Q: Which surface of the target, a TfoX/Sxy family protein from Algiphilus sp., does this antibody Fv cover?

Target: MNADLQFAQLVADQLSEWAPIRPRRMFGGVGLFREGRMFALVYDGALYFKCNAQNAAAFDAVQAPAFCYHRQGRTIALSYRQAPEAAIDDADDLRGWADHAWRAALSKSHDTN

Starting Fv: VH: QVQLVQSGAEVRKPGASVKVSCKASGDTSRSRVFSWVRQAPGQGLEWMGGIIFYLGFANYAQAFQGRVTITANESTSTAYMELSSLRSEDTAIYYCARYDLDIEGFLYWGAGTLVTVSS VL: DIQMTQSPSTLSASIGDRVTITCRASEGIDEQLAWYQQKPGKAPKLLIYKASNLLSGAPSRFSGSGSGTDFTLTISSLQPDDFATYYCQQSQSRRYTFGGGTKLEIK

Co-folded model of the target and the binder:
């Protein structure tokens, strides 16, 4: 069984009292979807949450790395930031991060504001 | 009832660029994943790259890095593929295909766009 | 990138024959493999997903099997409508790849 899929399922289970979450595999990673919208992703053993201008300060405060990929020798950063490791162990903390990511996923902009 | 409607056939000279469009009708998913797949005459299927509409994240096959650009307009439900520095070997039918995240396969295909590159 | 090798490249068979087409991945892809059927002048059609699941509406004579690196598509009793080219495709990695195809011809 895919380790990222197992991790994504554990995260979805931890968030089950917050909302029904569906993990789905794509392009070598696992997206976490609520109501058909992706708000988080799991890649190479790490959990990343959608960020925007409203929640970026929280991620900056813990120096959370952005999700990055390489394209033609350049590093491209997506509007997703790694969840603090402590949040994964605490369901209430995880739900707080997930809720901020969900609000970012509902916004019109991906991070341009 | 997802239907993929592609733009019409194109003729280009070597060295030019071409941009092909694919409009998805009846697709209400917020997690649309599209790819472009080409097929030269008498040849097999070749995945060129794909895009996640919601993220705008585009991913390309190694053979097309630097020559292909895949974009999407979420509001019009339209994907685009632009191929530059065209050669005669780029003569092919270019398909758009919609990837289903639950099936994990290309469930819906456009009819294809013939691109002919000739001097 | 994951290379997908199909064999045979061309297969001649008669109506009623049992046909087996193989697909080998250059590295493990678990069950993340799809099979497509393509007839001349037409777009490909999804036939089998996740290695072994027959798409709703596809004929029951089609079946898929395998996991890891070795996969097969089987037609239990070949019908006239089955003469086509078949492609496997992996979706395990960041970059998807198709096999080279197997053209199934009437003997």
């Amino acid at each position: 069984m895919n380790a990222d899929l197992q991790f994504a399922q554990l995260v979805a289970d931890q968030l089950s009292e917050w909302a029904p979450i569906r993990p789905r595999r794509m392009f070598g990673g696992v997206g976490l979807f609520r109501e058909g919208r992706m708000f988080a992703l799991v890649y190479d053993g790490a959990l990343y949450f959608k960020c925007n201008a409203q929640n970026a300060a929280a991620f900056d405060a813990v120096q959370a790395p952005a999700f990055c990929y390489h394209r033609q020798g350049r590093t491209i950063a997506l509007s997703y930031r790694q969840a603090p490791e402590a949040a994964i162990d605490d369901a209430d903390d995880l739900r707080g991060w997930a809720d901020h990511a969900w609000r970012a996923a509902l916004s019109k902009s991906h991070d341009t504001n | 009832q997802v239907q993929l409607v592609q733009s019409g056939a194109e003729v280009r000279k070597p060295g030019a660029s071409v941009k092909v469009s694919c409009k998805a009708s009846g697709d209400t998913s917020r997690s649309r994943v599209f790819s472009w797949v080409r097929q030269a005459p008498g040849q097999g299927l070749e995945w060129m790259g794909g895009i996640i509409f919601y993220l705008g994240f585009a991913n390309y096959a190694q053979a097309f890095q630097g020559r292909v650009t895949i974009t999407a307009n979420e509001s019009t439900s339209t994907a685009y593929m632009e191929l530059s520095s065209l050669r005669s070997e780029d003569t092919a039918i270019y398909y758009c295909a919609r990837y289903d995240l639950d099936i994990e396969g290309f469930l819906y295909w456009g009819a294809g766009t013939l691109v002919t590159v000739s001097s | 990138d994951i290379q997908m090798t199909q064999s045979p490249s061309t297969l001649s068979a008669s109506i009623g024959d049992r046909v087996t087409i193989t697909c080998r991945a250059s590295e493990g892809i678990d069950e993340q493999l799809a099979w497509y059927q393509q007839k001349p002048g037409k777009a490909p059609k999804l036939l089998i997903y996740k290695a072994s699941n027959l798409l709703s509406g596809a004929p029951s004579r089609f079946s898929g099997s395998g996991s890891g690196t070795d996969f097969t598509l089987t037609i239990s009793s070949l019908q006239p409508d089955d003469f086509a080219t078949y492609y496997c495709q992996q979706s395990q990695s960041r970059r998807y790849t198709f096999g080279g195809g197997t053209k199934l011809e009437i003997k």

A: It covers a patch of strands and loops, where target Met26, Phe27, Phe33 and Tyr69 lie near Arg24 and Arg25. Numbering is sequential along each chain. All structures and binding outcomes here are computed, with no measurements behind them.

Q: Heavy-chain Ile51 grazes target Phe27, and heavy-chain Leu101 packs against target Arg24, Met26 and Phe33. Is the target bound less tightly after Ile51 to Lys and Leu101 to Tyr?

A: Yes, far less tightly in the prediction, with no reliable placement. Burying a charge or crowding Leu101's site could be responsible. The starting design remains the incumbent.

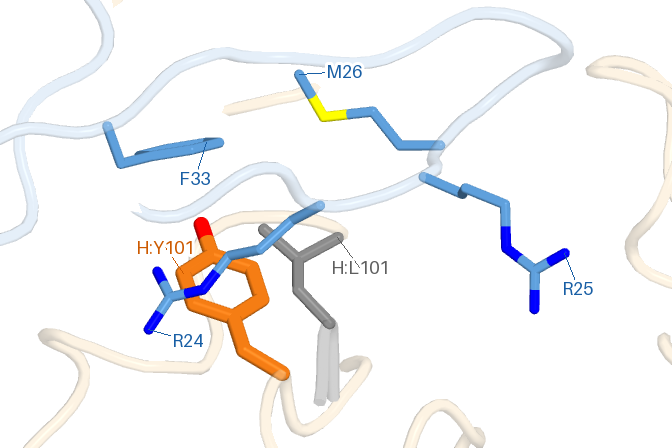
Heavy-chain Leu101 to Tyr, overlaid on the earlier pose near target Arg24, Met26 and Phe33, with the old side chain gray, the new orange and the target blue. Dashes in these pictures mark polar contacts in a single prediction; the text follows the consensus of the predictions, so the two can differ.

Q: Heavy-chain Ala58 brushes target Tyr69, heavy-chain Asp102 forms salt bridges with target Arg22 and Arg24, and light-chain Tyr96 packs on target Phe27 and hydrogen-bonds to its backbone. Which way does binding move with Ala58 to Glu, Asp102 to Ala and Tyr96 to Lys?

A: Sharply downward, as modelled, and docking becomes uncertain. Salt bridges and an aromatic contact go together, so blame cannot be assigned.

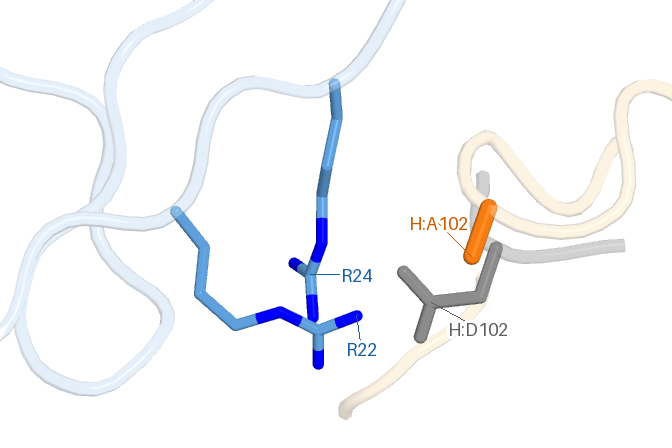
Heavy-chain Asp102 to Ala, overlaid on the earlier pose beside target Arg22 and Arg24.

Q: Does heavy-chain Ala58 to Ser alone, beside target Tyr69, strengthen binding?

A: Yes, predicted binding strengthens, making this the incumbent. Serine hydrogen-bonds to target Arg71, while heavy-chain framework residues Tyr60 and Val68 gain contacts with target Gln72. A small hydroxyl apparently secures this polar edge.

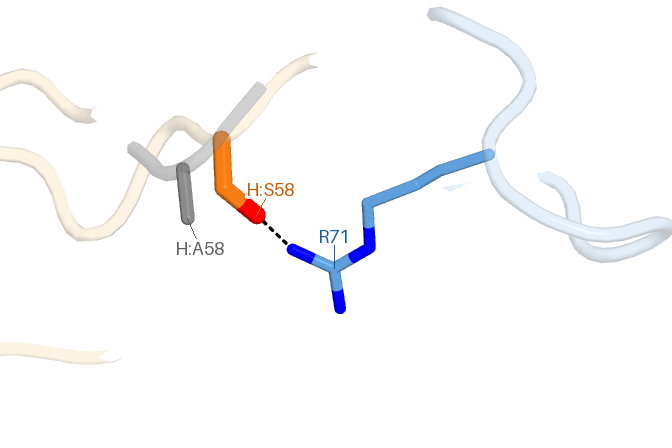
Heavy-chain Ala58 to Ser, with target Arg71.

Q: Heavy-chain Leu55 rests on target Met38 and Tyr80, and light-chain Gln92 skims target Asn2 and Gly28. Do Leu55 to Ile and Gln92 to Ala compromise recognition?

A: No, computed recognition improves, and both carry forward. Isoleucine keeps Met38 but loses Tyr80 here, and alanine only skims Gly28. These contacts don't explain the gain.

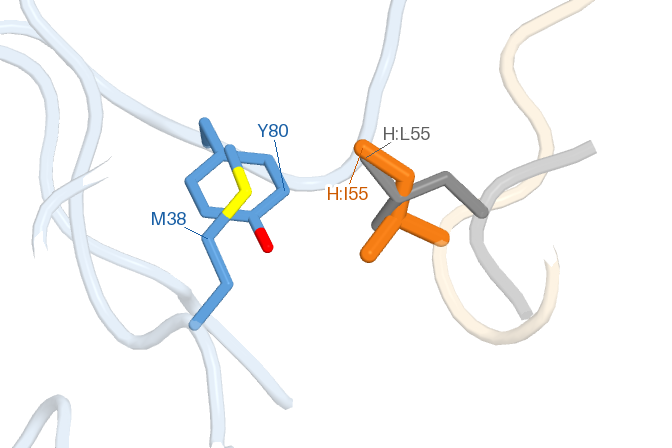
Heavy-chain Leu55 to Ile, with target Met38 and Tyr80.

Q: Heavy-chain Gly50 lies just against target Phe27. Light-chain Glu31 forms a salt bridge with target Arg25, which light-chain Gln32 also contacts. Do Gly50 to Asn, Glu31 to Pro and Gln32 to Leu improve binding?

A: No, predicted binding is much worse, with no trustworthy pose. Arg25 may miss its polar partners, or asparagine may not fit where glycine does.

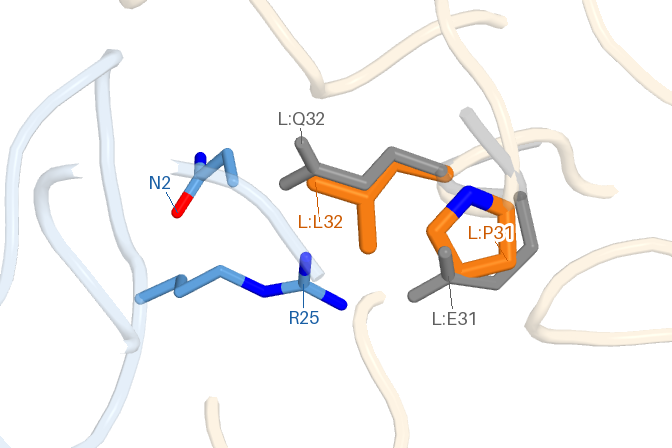
Light-chain Glu31 to Pro and Gln32 to Leu, overlaid on the earlier pose near target Asn2 and Arg25.

Q: Heavy-chain Arg30 hydrogen-bonds to target Glu35's backbone and packs on Gly36 and the like-charged Arg37. Heavy-chain Ile103 has no lasting contact, and light-chain Arg94 packs on and hydrogen-bonds to target Tyr43. What's the likely effect of Arg30 to Pro, Ile103 to Leu and Arg94 to Lys?

A: Likely no real change, so the incumbent stays. Proline keeps the packing, leucine makes no steady contact, and lysine only grazes target Phe27 and Gly28. New hydrogen bonds from heavy-chain Ser31 to the target backbone may offset the losses.

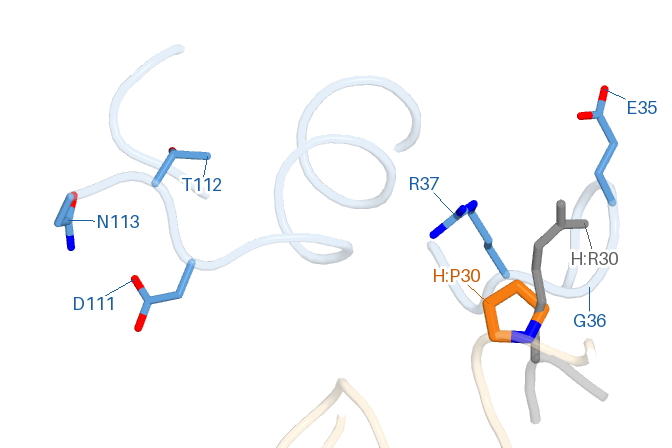
Heavy-chain Arg30 to Pro, with target Glu35, Gly36 and Arg37.

Q: Heavy-chain Ser58 hydrogen-bonds to target Tyr69 and Arg71, and light-chain Arg94 holds target Tyr43. Is the target bound less tightly after both change to Thr?

A: Yes, less tightly in the model. Heavy-chain Thr58 loses one of two bonds to Arg71, and light-chain Thr94 trades Tyr43 for Phe27. Since the lysine mutant loses Tyr43 without apparent cost, threonine's extra methyl at 58 is a plausible, unproven culprit.

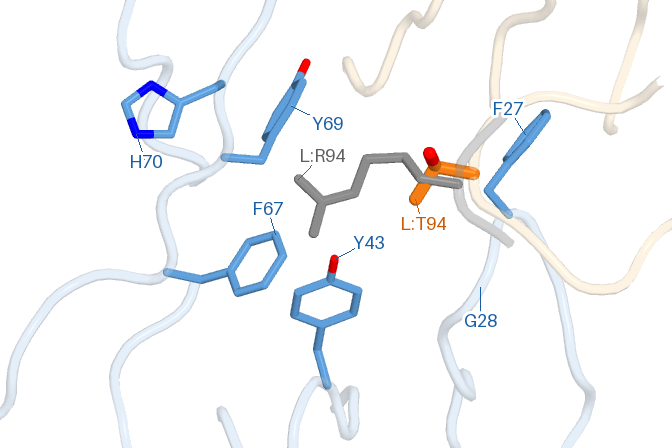
Light-chain Arg94 to Thr, with target Phe27, Tyr43 and Tyr69.

Q: Heavy-chain Arg30 contacts target Glu35 through Arg37, and light-chain Tyr96 grips target Phe27. Which way does binding move with Arg30 to Phe and Tyr96 to Leu?

A: Steeply downward, by prediction. Both retain packing but lose their hydrogen bonds, and contacts with target Gly28 and Gln72 disappear. The proline mutant tolerates losing Arg30's bond, so suspicion falls on Tyr96, whose hydroxyl leucine cannot replace.

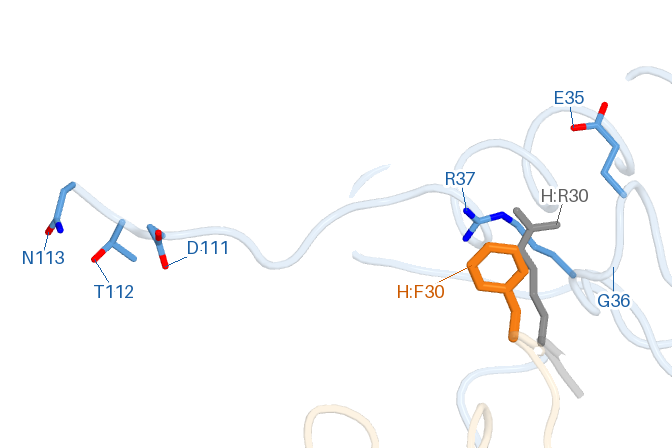
Heavy-chain Arg30 to Phe, with target Glu35, Gly36 and Arg37.

Q: In the heavy chain, Ser29 has no regular partner, Phe57 packs on target Phe27, Tyr69 and Leu78, and Leu101 on target Arg24, Met26 and Phe33. Do Ser29 to Gln, Phe57 to Glu and Leu101 to Glu strengthen binding?

A: No, modelled binding gets far weaker, and no dependable pose emerges. Carboxylates probably suit these greasy sites poorly, even with arginine nearby.

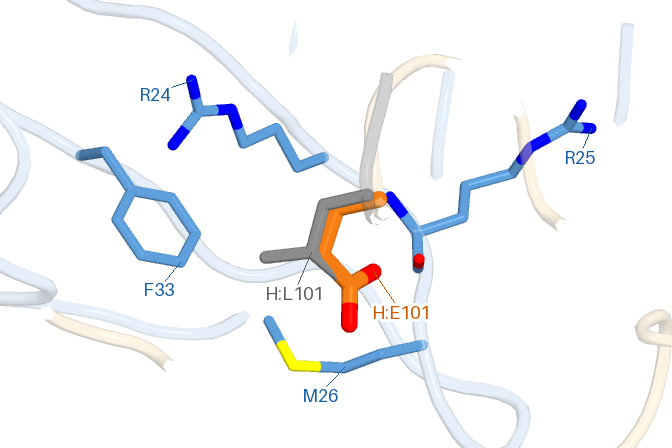
Heavy-chain Leu101 to Glu, overlaid on the earlier pose near target Arg24, Met26 and Phe33.

Q: Heavy-chain Ser31 touches target Phe33, and light-chain Arg94 bonds to target Tyr43. Do Ser31 to Thr and Arg94 to His compromise recognition?

A: No, predicted recognition is essentially unaffected, and the incumbent stands. Threonine keeps Phe33, while histidine packs on Tyr43 and bonds to target Phe27's backbone, perhaps a fair exchange. Heavy-chain Phe57 loses target Leu78.

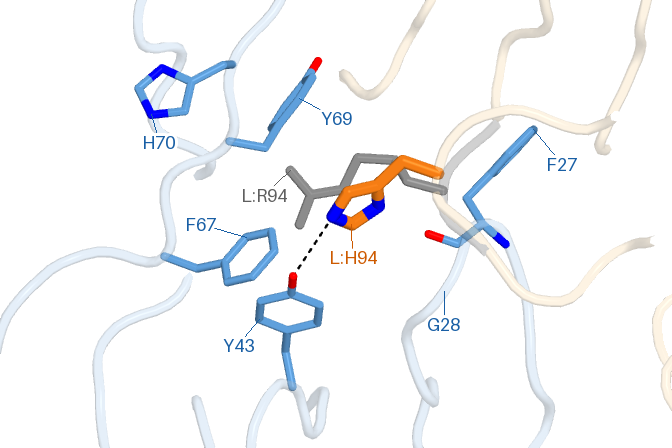
Light-chain Arg94 to His, with target Phe27 and Tyr43.

Q: Heavy-chain Arg30 sits against target Gly36 and Arg37, heavy-chain Asp102 pairs with target Arg22 and Arg24, and light-chain Ala92 grazes target Gly28. Do Arg30 to Pro, Asp102 to Glu and Ala92 to Ser improve binding?

A: No, the prediction is roughly neutral, so none is kept. Proline and serine retain those contacts, but glutamate only brushes Arg24. Either the salt bridges matter little or heavy-chain Ser31's added hydrogen bonds compensate.

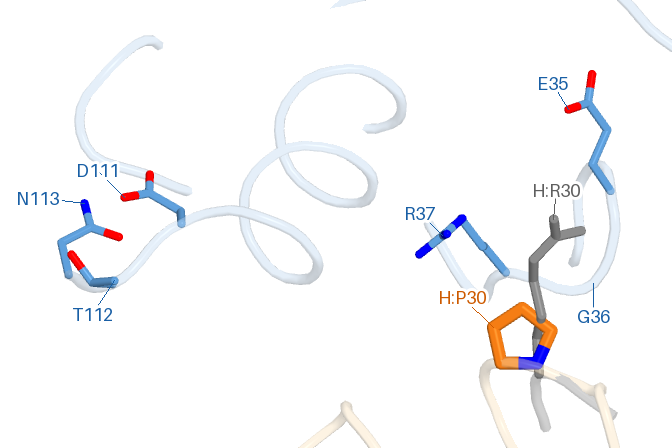
Heavy-chain Arg30 to Pro, with target Gly36 and Arg37.

Q: Heavy-chain Phe57 nestles among target Phe27, Tyr69 and Leu78. What's the likely effect of Phe57 to Gln alone?

A: Likely a large loss. Glutamine scarcely reaches target Phe67 and Tyr69, the antibody shifts, and heavy-chain Ile55 and Ser58 lose contacts. The ring evidently fills a hydrophobic site and positions its neighbours.

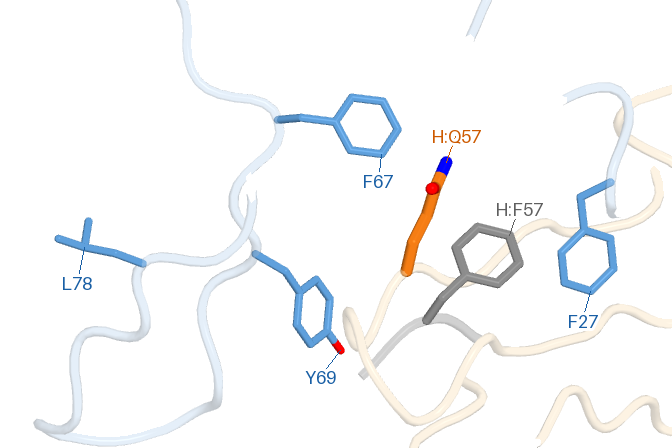
Heavy-chain Phe57 to Gln, with target Phe27, Phe67, Tyr69 and Leu78.

Q: Heavy-chain Thr28 makes no steady contact, while light-chain Gln32 and Arg94 meet target Arg25 and Tyr43, respectively. Is the target bound less tightly after Thr28 to Leu, Gln32 to Trp and Arg94 to Trp?

A: Yes, far less tightly as computed, without a credible pose. One or both tryptophans may be too bulky.

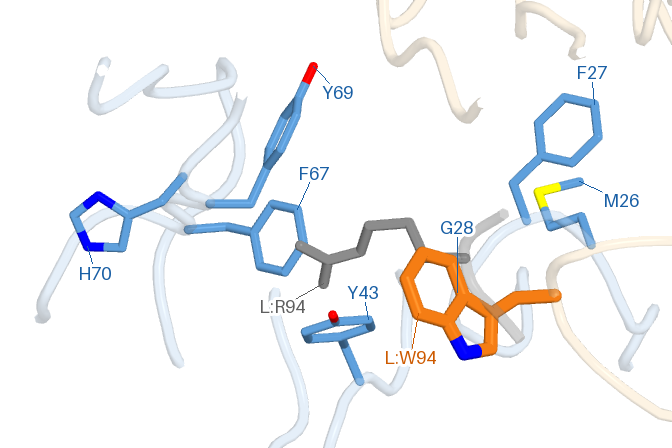
Light-chain Arg94 to Trp, overlaid on the earlier pose near target Phe27, Tyr43 and Tyr69.

Q: In the heavy chain, Arg30 adjoins target Arg37, Ser31 touches target Phe33, and Asp102 pairs with target Arg22 and Arg24. Which way does binding move with Arg30 to Tyr, Ser31 to Ile and Asp102 to Glu?

A: Upward in the prediction, giving a new incumbent. Tyrosine packs on Arg37 without charge repulsion, isoleucine offers Phe33 more nonpolar surface, and light-chain Arg94 gains target Tyr69. Glutamate again only brushes Arg24, so the other two mutations seem likelier contributors, though neither is isolated.

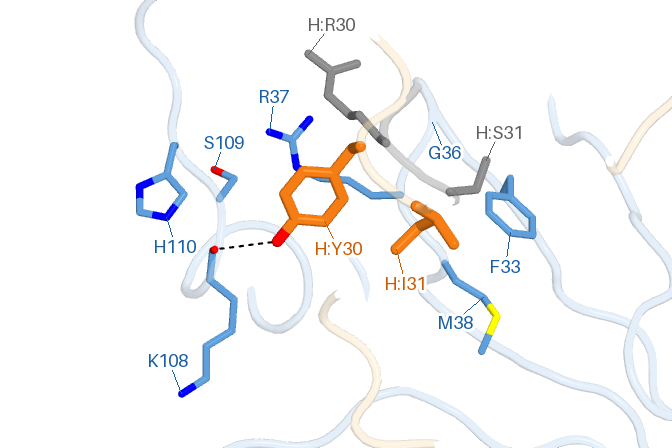
Heavy-chain Arg30 to Tyr and Ser31 to Ile, with target Phe33 and Arg37.

Q: Light-chain Arg94 now contacts target Tyr43 and Tyr69, and light-chain Tyr96 holds target Phe27. Do Arg94 to Asn and Tyr96 to Asp strengthen binding?

A: No, predicted binding gets much weaker, and placement is unreliable. Aspartate probably makes a poor partner for Phe27, though asparagine may also hurt.

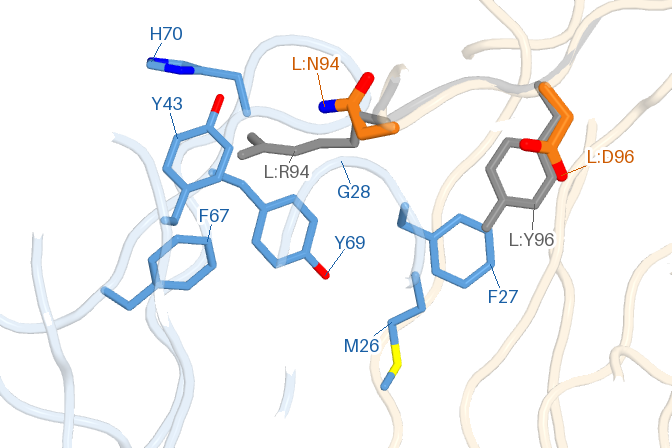
Light-chain Arg94 to Asn and Tyr96 to Asp, overlaid on the earlier pose near target Phe27, Tyr43 and Tyr69.

Q: Which design is best overall?

A: The incumbent, with heavy-chain Tyr30, Ile31, Ile55, Ser58 and Glu102 and light-chain Ala92. Its predicted binding is far better than the start's, with a confidently modelled interface.

Final Fv: VH: QVQLVQSGAEVRKPGASVKVSCKASGDTSYIRVFSWVRQAPGQGLEWMGGIIFYIGFSNYAQAFQGRVTITANESTSTAYMELSSLRSEDTAIYYCARYDLEIEGFLYWGAGTLVTVSS VL: DIQMTQSPSTLSASIGDRVTITCRASEGIDEQLAWYQQKPGKAPKLLIYKASNLLSGAPSRFSGSGSGTDFTLTISSLQPDDFATYYCQQSASRRYTFGGGTKLEIK

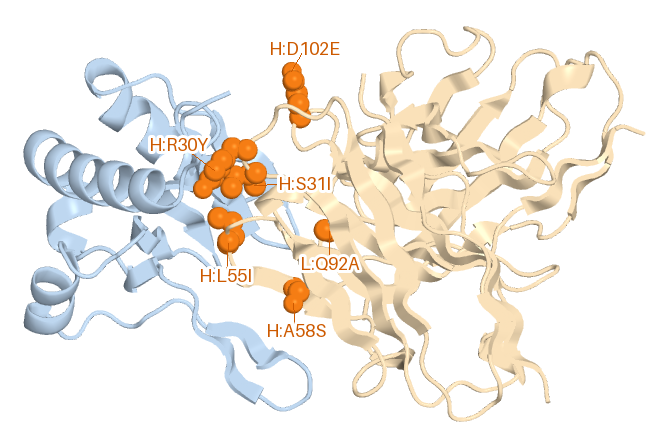
The final complex, with the target pale blue, the binder pale orange and mutated side chains as orange spheres.

Q: What does this target want from a binder?

A: The predictions favor a hydrophobic core: heavy-chain Phe57 and light-chain Tyr96 around target Phe27, and heavy-chain Leu101 against target Met26 and Phe33. Phe57 has the clearest support, as the others change only in combinations.

Around that core, they favor small, polar heavy-chain Ser58 at target Arg71, and designs retaining acidic heavy-chain Glu104 and light-chain Glu31 at target Arg25. Uncharged packing residues at heavy-chain 30, 31 and 55 appear to suit target Arg37, Phe33 and Met38. They disfavor charged or polar replacements in the core, losing Tyr96's backbone hydrogen bond and, tentatively, extra bulk at heavy-chain 50 or light-chain 32 and 94.